A phenylalanine flanked by acidic residues is the most distinctive feature of this site on the YkgJ family cysteine cluster protein from Chloroflexota. The binder is a nanobody, numbered sequentially along its chain. The structures and binding effects described here, however plausible, are computed rather than measured.

Target sequence: MPTPIIANYTLLPRLAAERRAEFEAMREAIEFDGALNNDALDALVESLAAPIAAAVDCTQCANCCRSLDVCLVPDDVPRLASALLIAPDDVMTRYADRARGEAQDEWAVVPEHPCPFLGGTLCTIYAHRPHACRLYPQFTPDFRYNLEDTIEGASTCPIIYNVLVALAERVEPLPYDEDEDG

Starting nanobody: QVQLQESGGGLVQAGGSLRLSCAASERLSSLSYVGWFRQAPGREREFLAQIRLDSGKTYYAESVKDRTTISRDNAKNTVYLEMNNLNADDTGIYFCAAKRPPRRGLPYGKFYWGQGTQVTVSS

The two are predicted to dock like this:
């Protein structure tokens, strides 16, 4: 029987911990396997992620908005300023932390948890979300080289957890590059 | 940002050995792993070896495992690649790369490359 999709984020810390050894074994097997086709692996992961992302209603979850620093790039600032009807400098002074961002190799972060723009389980500035929020959870490019980070996200995001379970339980062969030896 | 500097490249005779160094700008214990890659002319960048810095566990590409050793010196913040019995196919630019430990909630971790060092194997 296929494993049911888990949408309840409150279960994830326990469920991810229970599967941690399995996820780490998968990472160890594929991270630097030179015979695997990198682009084809990314496409496979995207094909696994699409139905899972469709099945998990983020408007009922919002766990990433509740629990994670929001990474900012400079282009996010005017977008946020417009959404909030304030000056760009006020976005930086009210919401952003450059030092905390730089300590994480990011330009800046919004460090407040829950995110100051979260209302209930909905983003109050959804159409103007920062770049990082539009991409999260991001699986590609280079899924296998970032798998360590993806595994850490399994305790937070149901989409991440279910994608890792789907990949770990897959019986079909992974995509190998027939010309890798050439 | 993690900065990496490779050294030890140059001209080597076939059958000889190389020992490359990868000096990190921070303590090795602040990194998940350091790996070595190479890029031969006209070819894609190729994984050679990796060392996990929390455990010391090492991994090698099958094509080079019988003649390659990766090691570290924590006091010098340096990771080494030793490769023996070189041949012309070993000519290329050798890169070290490092990855920071994973962080909560960022879409991807940071994978940092050195500038590379040229190794040329003469026959």
């Amino acid at each position: 029987m296929p494993t049911p999709i888990i949408a309840n984020y409150t279960l994830l810390p326990r469920l991810a911990a229970e599967r941690r050894a399995e996820f780490e074994a998968m990472r160890e097997a594929i991270e630097f396997d030179g015979a695997l086709n990198n682009d084809a692996l990314d496409a496979l992961v995207e094909s696994l992620a699409a139905p899972i992302a469709a099945a998990v209603d983020c408007t009922q979850c919002a766990n990433c908005c509740r629990s994670l620093d929001v990474c900012l790039v400079p282009d996010d600032v005017p977008r946020l300023a417009s959404a909030l009807l304030i000056a760009p400098d006020d976005v930086m002074t009210r919401y952003a932390d450059r030092a905390r961002g730089e300590a994480q190799d990011e330009w800046a972060v919004v460090p407040e948890h829950p995110c100051p723009f979260l209302g209930g389980t909905l983003c109050t500035i959804y159409a103007h979300r920062p770049h990082a929020c539009r991409l999260y959870p991001q699986f590609t490019p280079d899924f296998r080289y970032n798998l360590e980070d993806t595994i850490e996200g399994a305790s937070t995001c149901p989409i991440i957890y279910n994608v890792l379970v789907a990949l770990a339980e897959r019986v079909e062969p992974l995509p190998y590059d027939e010309d890798e030896d050439g | 940002q993690v900065q990496l500097q490779e050294s030890g490249g140059g001209l080597v005779q076939a059958g000889g050995s190389l020992r490359l160094s990868c000096a990190a700008s921070e303590r090795l214990s602040s990194l998940s792993y350091v790996g070595w890659f190479r890029q031969a002319p006209g070819r894609e960048r190729e994984f050679l070896a990796q060392i996990r810095l929390d455990s010391g566990k090492t991994y090698y590409a099958e094509s080079v495992k019988d003649r390659t050793t990766i090691s570290r010196d924590n006091a010098k913040n340096t990771v080494y690649l030793e490769m023996n019995n070189l041949n012309a196919d070993d000519t290329g630019i050798y890169f070290c790369a490092a990855k920071r430990p994973p962080r909560r909630g960022l879409p991807y971790g940071k994978f940092y490359w050195g500038q590379g060092t040229q190794v040329t194997v003469s026959s």

At the start, the nanobody surrounds that phenylalanine, the target's Phe32, with Tyr33, Phe37, Phe47 and Gln50, while basic residues in CDR3 meet the target's Asp105, Glu106 and Asp149. Each round makes substitutions in the incumbent, the best binder so far, and is judged against it.

Round 1 changes Tyr59 to Lys in CDR2, and Lys99 to Phe and Pro107 to Gln in CDR3. Tyr59 grazes the target's Glu28, Lys99 forms a salt bridge with its Asp149, and Pro107 has no steady partner. Bearing these substitutions, the binder is predicted to bind far less strongly. No reliable pose emerges. Losing the salt bridge is a plausible cause, but the three effects cannot be separated.

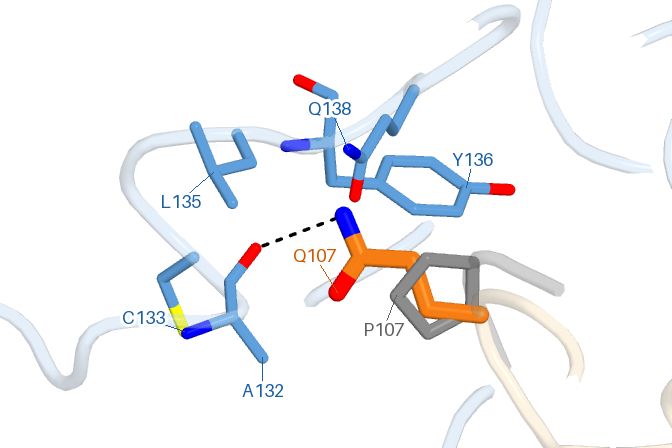
Pro107 to Gln, with the old side chain gray, the new one orange, and target residues including Tyr136 and Gln138 blue. Dashes in these pictures mark polar contacts in a single prediction; some don't hold up in repeat predictions, and the text doesn't count them.

Round 2 changes Tyr112 to Ala, at a CDR3 position that hydrogen-bonds to the target's Asp105. Predicted binding is impaired. Alanine finds no lasting contact, and the binder's Tyr108 also loses its hold on the target's Phe139 and Asn146, suggesting that Tyr112 helps position the loop.

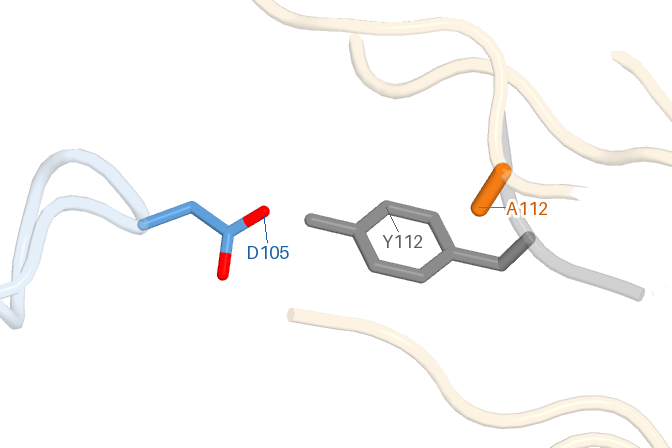
Tyr112 to Ala beside the target's Asp105.

Round 3 changes Lys110 to His. This CDR3 lysine rests against the target's Asp105 and pairs with its Glu106. The computed outcome is a wash, and the incumbent stays. Histidine only brushes the two acids, so the salt bridge seems to add little.

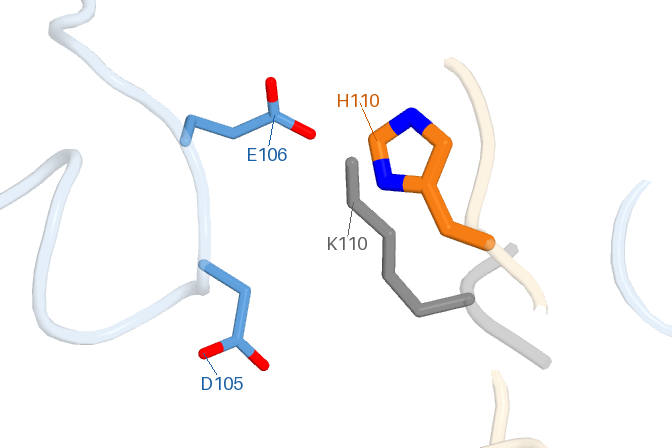
Lys110 to His beside the target's Asp105 and Glu106.

Round 4 combines Tyr59 to Thr, Lys99 to Gln and Tyr108 to Phe. The first two positions face the target's Glu28 and Asp149. Tyr108, in CDR3, lies against the target's Gln138, Phe139, Thr140 and Asn146 and hydrogen-bonds to the Phe139 backbone. With these applied, binding is expected to weaken greatly. The binder cannot be placed with confidence. Lys99 again loses its charge, though either tyrosine substitution could also be responsible.

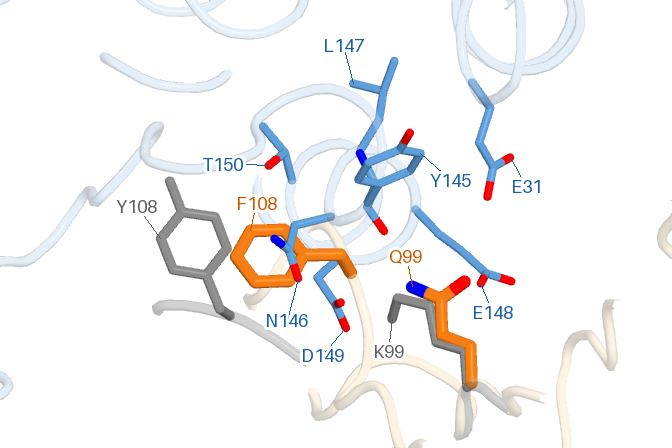
Tyr108 to Phe and Lys99 to Gln, laid onto the earlier pose, near the target's Asn146 and Asp149.

Round 5 changes Arg103 to Thr, Leu106 to Asn and Lys110 to Tyr, all in CDR3. Both basic residues pair with the target's Glu106, Arg103 also hydrogen-bonds to its Gln104 backbone, and Leu106 touches its Cys71. So altered, the binder is predicted to bind much less strongly, and its pose is uncertain. Removing two positive charges and a hydrophobic contact together may leave the loop too little grip.

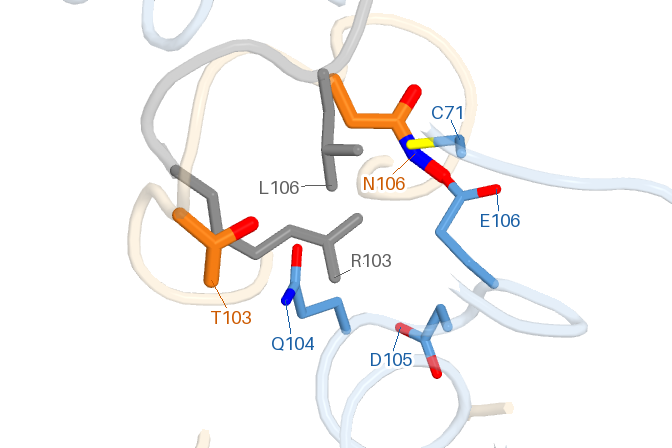
Arg103 to Thr and Leu106 to Asn near the target's Cys71, Gln104 and Glu106.

Round 6 changes the binder's Arg100 to Asn in CDR3, where the arginine lies along the target's Asp105 in a salt bridge. Modelled binding is preserved, and the incumbent stays. Asparagine hydrogen-bonds to the same aspartate, so a neutral polar partner appears sufficient.

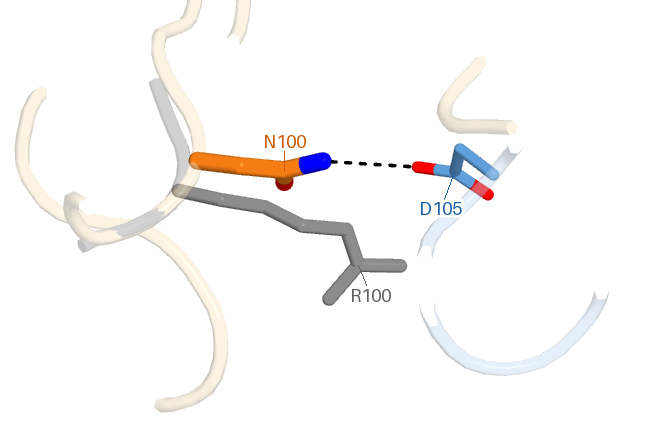
The binder's Arg100 to Asn beside the target's Asp105.

Round 7 combines Arg52 to Lys, Pro101 to Leu and Tyr108 to His. Arg52, in CDR2, pairs with the target's Glu148 while sitting near its like-charged Arg27. Pro101 skims the target's Asp149, and Tyr108 covers the patch around its Phe139. The predicted outcome is a large loss. With no dependable pose, the contacts cannot show which substitution matters.

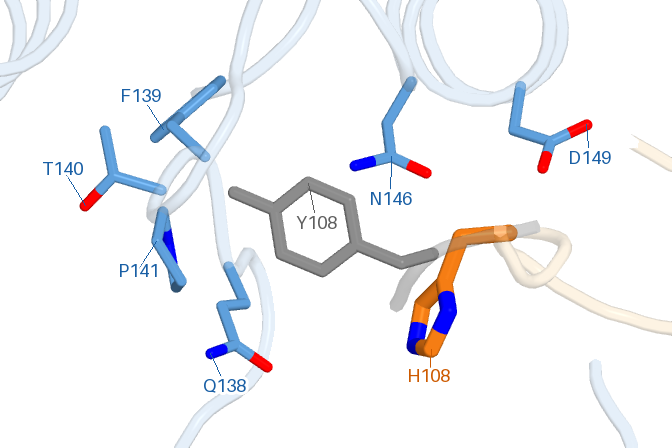
Tyr108 to His near the target's Gln138, Phe139 and Asn146.

Round 8 changes Ser32 to Arg in CDR1, where the serine hydrogen-bonds to the target's Glu148. With this applied, binding is expected to strengthen, and the variant becomes the incumbent. Arginine lies against Glu148 and forms a salt bridge with it, so its reach and charge probably suit this acidic stretch. The pose also shifts: the binder's Tyr33, Phe47 and Gln50 leave the target's Phe32, Arg52 moves onto it, and Phe47 meets the target's Tyr145.

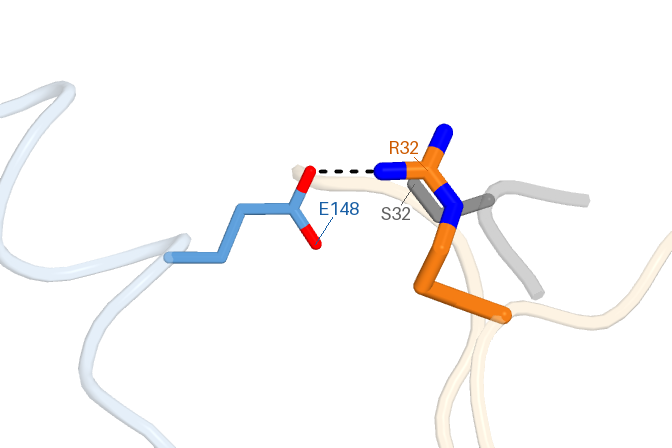
Ser32 to Arg beside the target's Glu148.

Round 9 changes Pro102 to Leu. This CDR3 proline sits against the target's Glu148, Asp149 and Glu152. Bearing the substitution, the binder is predicted to bind far less strongly. Leucine keeps the latter two contacts but loses Glu148, and the pose moves. Proline's rigid ring may help shape this version of the loop.

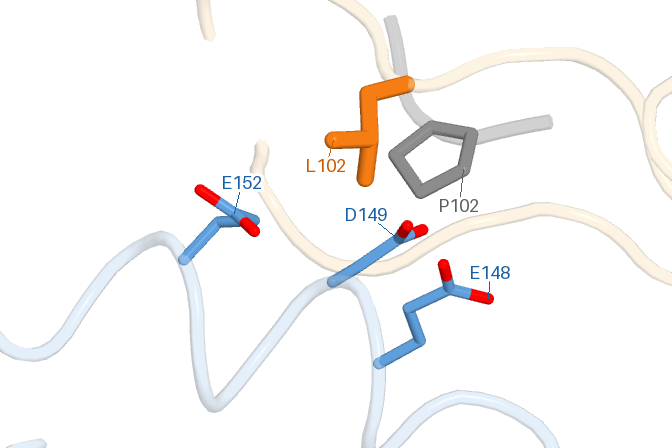
Pro102 to Leu beside the target's Glu148, Asp149 and Glu152.

Round 10 changes Tyr108 to Ile. In the incumbent's pose, the tyrosine touches the target's Cys71 and hydrogen-bonds to its Glu106. Computed binding is impaired. The pose shifts, and isoleucine settles against the target's Tyr136 and Asp149, apparently a poor exchange for a broad aromatic side chain.

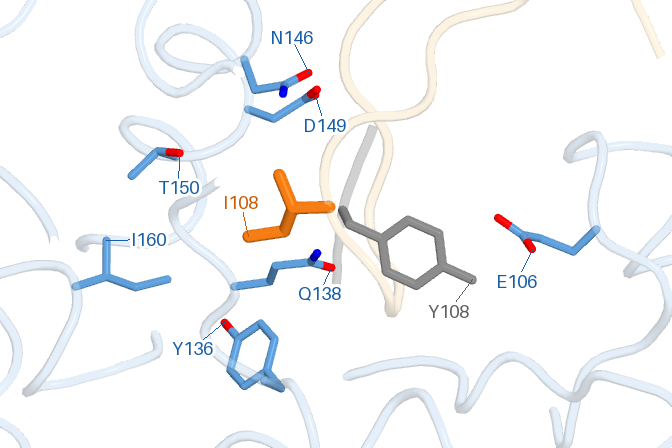
Tyr108 to Ile near the target's Glu106, Tyr136 and Asp149.

Round 11 changes Leu106 to Phe, where leucine now rests on the target's Asp69 and Gln104. Against the incumbent, the predicted outcome is a loss. The ring additionally reaches the target's Cys71, Glu106 and Val109, but the binder's Tyr33 loses its hydrogen bond and packing with the target's Glu31. Accommodating the ring may cost more elsewhere than it earns locally.

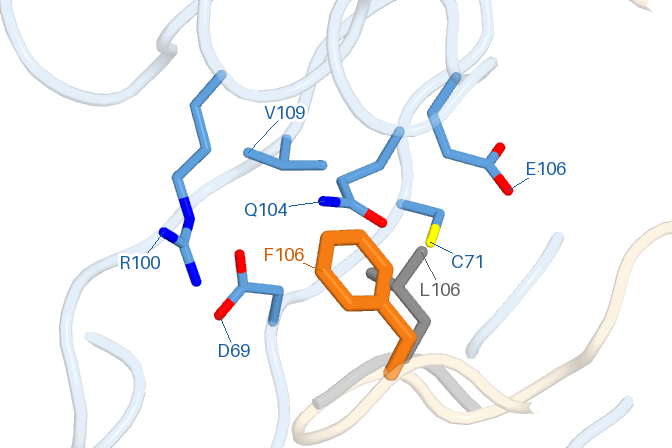
Leu106 to Phe among the target's Asp69, Cys71, Gln104 and Val109.

Round 12 combines Arg32 to Tyr, Arg52 to Tyr and Lys57 to Arg. Both arginines pair with the target's Glu148, while Lys57, in CDR2, pairs with its Glu28 and touches its Phe32. With these applied, binding is expected to weaken sharply. No trustworthy pose results. Depriving Glu148 of both charged partners is a likely cause, though no substitution is isolated.

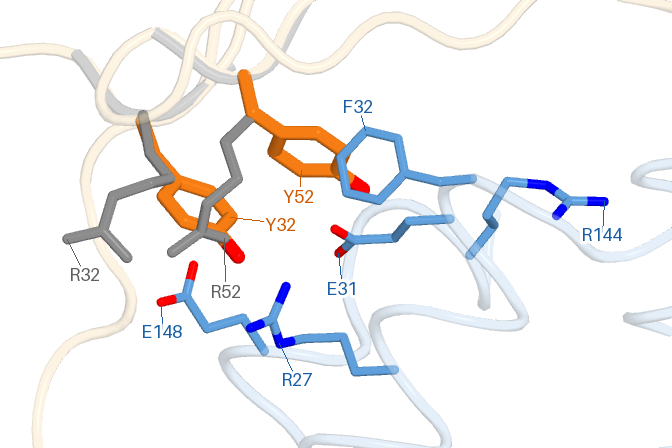
Arg52 to Tyr and Arg32 to Tyr, laid onto the earlier pose, near the target's Phe32 and Glu148.

Round 13 changes Gly109 to Pro, at a CDR3 position in faint contact with the target's Asp149. The resulting binder is predicted to bind less strongly. Proline presses against the target's Asn146 and Asp149, while the binder's Lys99 loses its hydrogen bond to Asn146 and its contact with Tyr145. The added ring probably crowds the lysine or bends the loop.

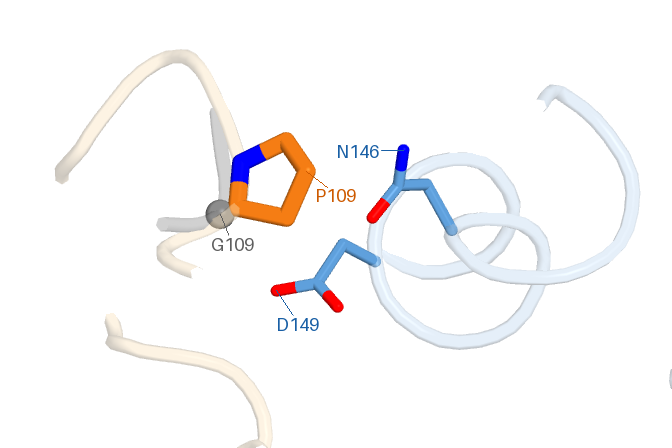
Gly109 to Pro beside the target's Asn146 and Asp149.

Round 14 changes Leu106 to Ser, again at the contact with the target's Asp69 and Gln104. Predicted binding is severely impaired, and the pose is unresolved. A small polar side chain presumably cannot supply the packing that leucine provides.

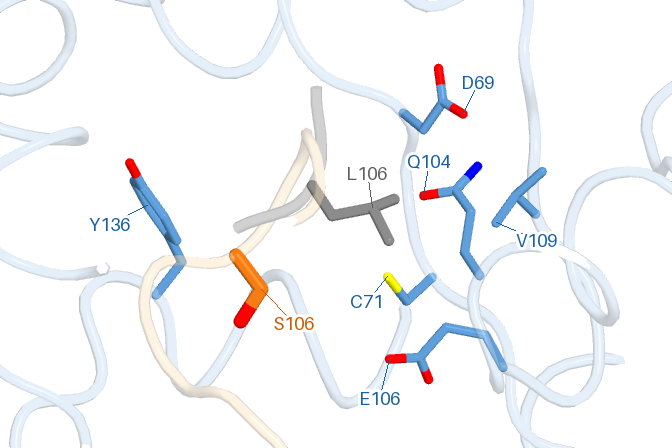
Leu106 to Ser near the target's Asp69, Cys71 and Gln104.

Round 15 combines Tyr59 to Leu with Arg104 to Val and Gly105 to Leu in CDR3. Tyr59 now lies against the target's Glu31, Phe32 and Arg144, Arg104 grazes its Gln104, and Gly105 shares a backbone hydrogen bond with its Asp69. The computed outcome is a heavy loss. In a shifted pose, Leu59 keeps only Phe32, Val104 makes little contact, and Leu105 trades the backbone bond for packing around the target's Asp69 and Cys71. The loop may need glycine's flexibility here, but the blame cannot be divided.

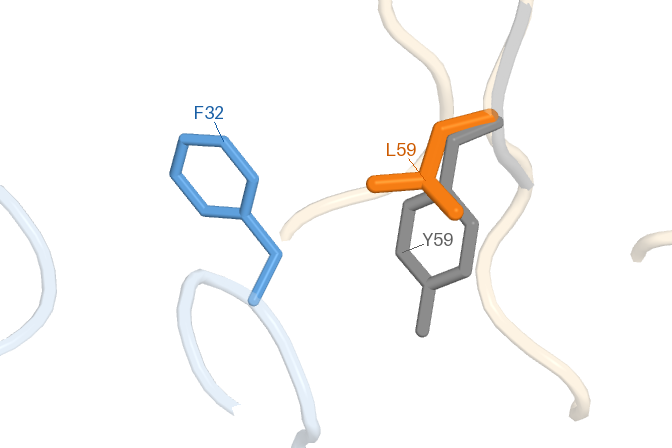
Tyr59 to Leu beside the target's Phe32, with the old binder laid onto the new pose.

Round 16 combines Pro102 to Leu, Arg103 to Leu and Tyr108 to Phe. Pro102 meets the target's Glu148, Asp149 and Glu152, Arg103 holds its Glu106 and Gln104 backbone, and Tyr108 contacts its Cys71 and Glu106. With these applied, binding is expected to strengthen, and all three pass into the incumbent. The pose shifts, placing Leu102 on the target's Asp149 and Glu152, Leu103 on its Gln104, and Phe108 on its Asn146, Asp149 and Thr150. The binder's Phe47 and Gln50 return to the target's Phe32, and Tyr33 releases its Glu31. Since Leu102 alone fares badly, the gain presumably depends on one or both companions.

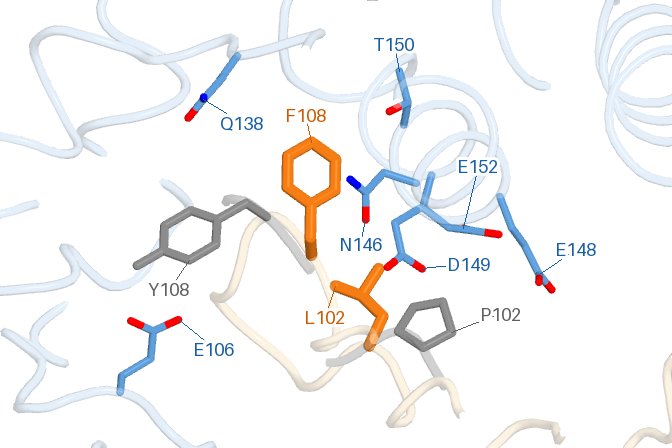
Tyr108 to Phe and Pro102 to Leu near the target's Asp149, Thr150 and Glu152.

Round 17 changes Leu106 to Phe in this new loop, where leucine still touches the target's Asp69 and Gln104. Bearing the substitution, the binder is predicted to bind more strongly and becomes the incumbent. The ring nestles among the target's Cys71, Arg100, Gln104, Glu106 and Val109, and elsewhere only the packing of the binder's Lys110 against Glu106 is lost. The contrast with round 11 suggests that the reshaped loop accommodates the ring better, or that the ring costs less once Tyr33 has no Glu31 contact to lose.

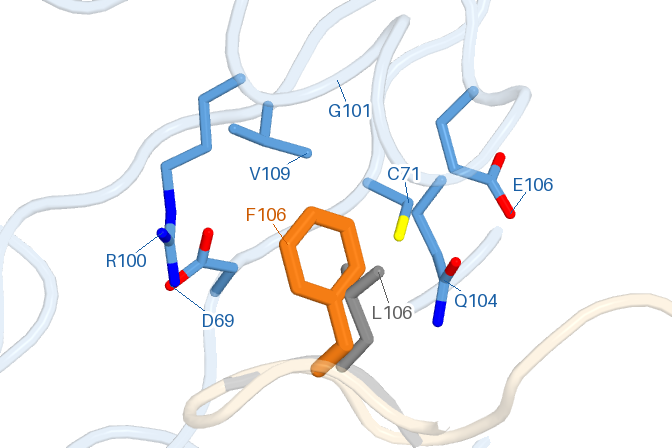
Leu106 to Phe among the target's Cys71, Arg100, Gln104 and Val109.

Round 18 changes Lys99 to Arg. The lysine pairs with the target's Asp149 and hydrogen-bonds to its Asn146 and Tyr145 backbone. Modelled binding is greatly impaired, with no convincing pose. Because the charge is unchanged, the likely problem is fit: a broad guanidinium group may not sit where lysine's compact amine does.

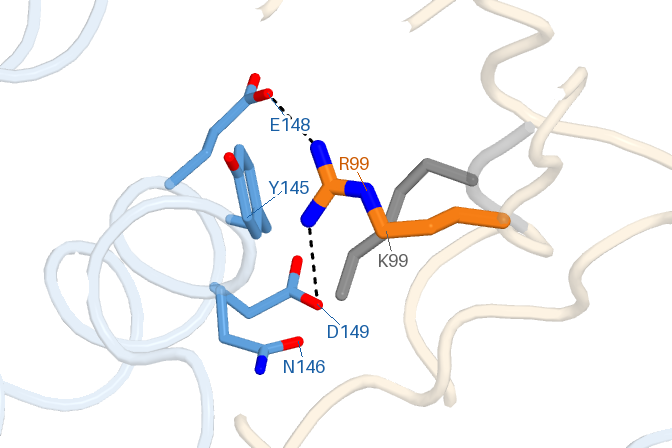
Lys99 to Arg near the target's Tyr145, Asn146 and Asp149.

The best design overall is that of round 17, carrying Ser32 to Arg, Pro102 to Leu, Arg103 to Leu, Leu106 to Phe and Tyr108 to Phe. It is predicted to bind far better than the start, with a confidently modelled interface.

Final nanobody: QVQLQESGGGLVQAGGSLRLSCAASERLSSLRYVGWFRQAPGREREFLAQIRLDSGKTYYAESVKDRTTISRDNAKNTVYLEMNNLNADDTGIYFCAAKRPLLRGFPFGKFYWGQGTQVTVSS

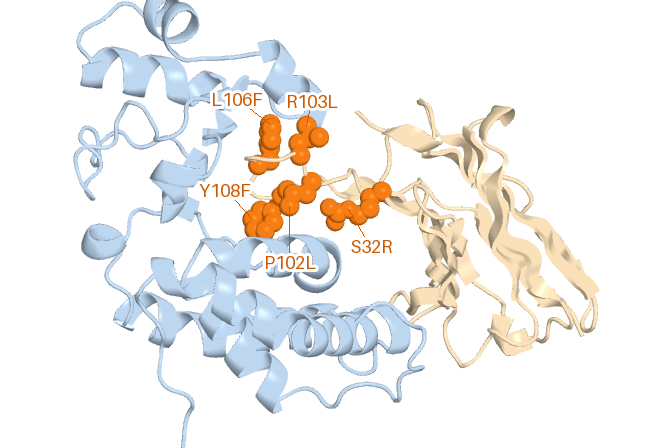
The final complex, with the target pale blue, the binder pale orange, and side chains that differ from the start as orange spheres.

The predictions favor well-placed positive charge at the target's Glu148 and Asp149: arginine at binder position 32, alongside Arg52, and specifically lysine at 99. Charge appears less important toward the target's Asp105 and Glu106, where the starting binder tolerates Asn100 or His110, although Tyr112 is worth keeping. The binder's Phe47, Gln50 and Tyr59 cover the target's Phe32, and Phe37, Phe111 and Trp113 cover its Tyr145, though none is tested alone.

In CDR3, the predictions favor a bulky hydrophobic residue at 106, with phenylalanine surpassing leucine only once Leu102, Leu103 and Phe108 are present. Those three are best carried as a set. They disfavor replacing Lys99, serine at 106, isoleucine at 108, proline at 109, alanine at 112, and leucine at 102 on its own. When the pose shifts, a previously rejected substitution can deserve another try.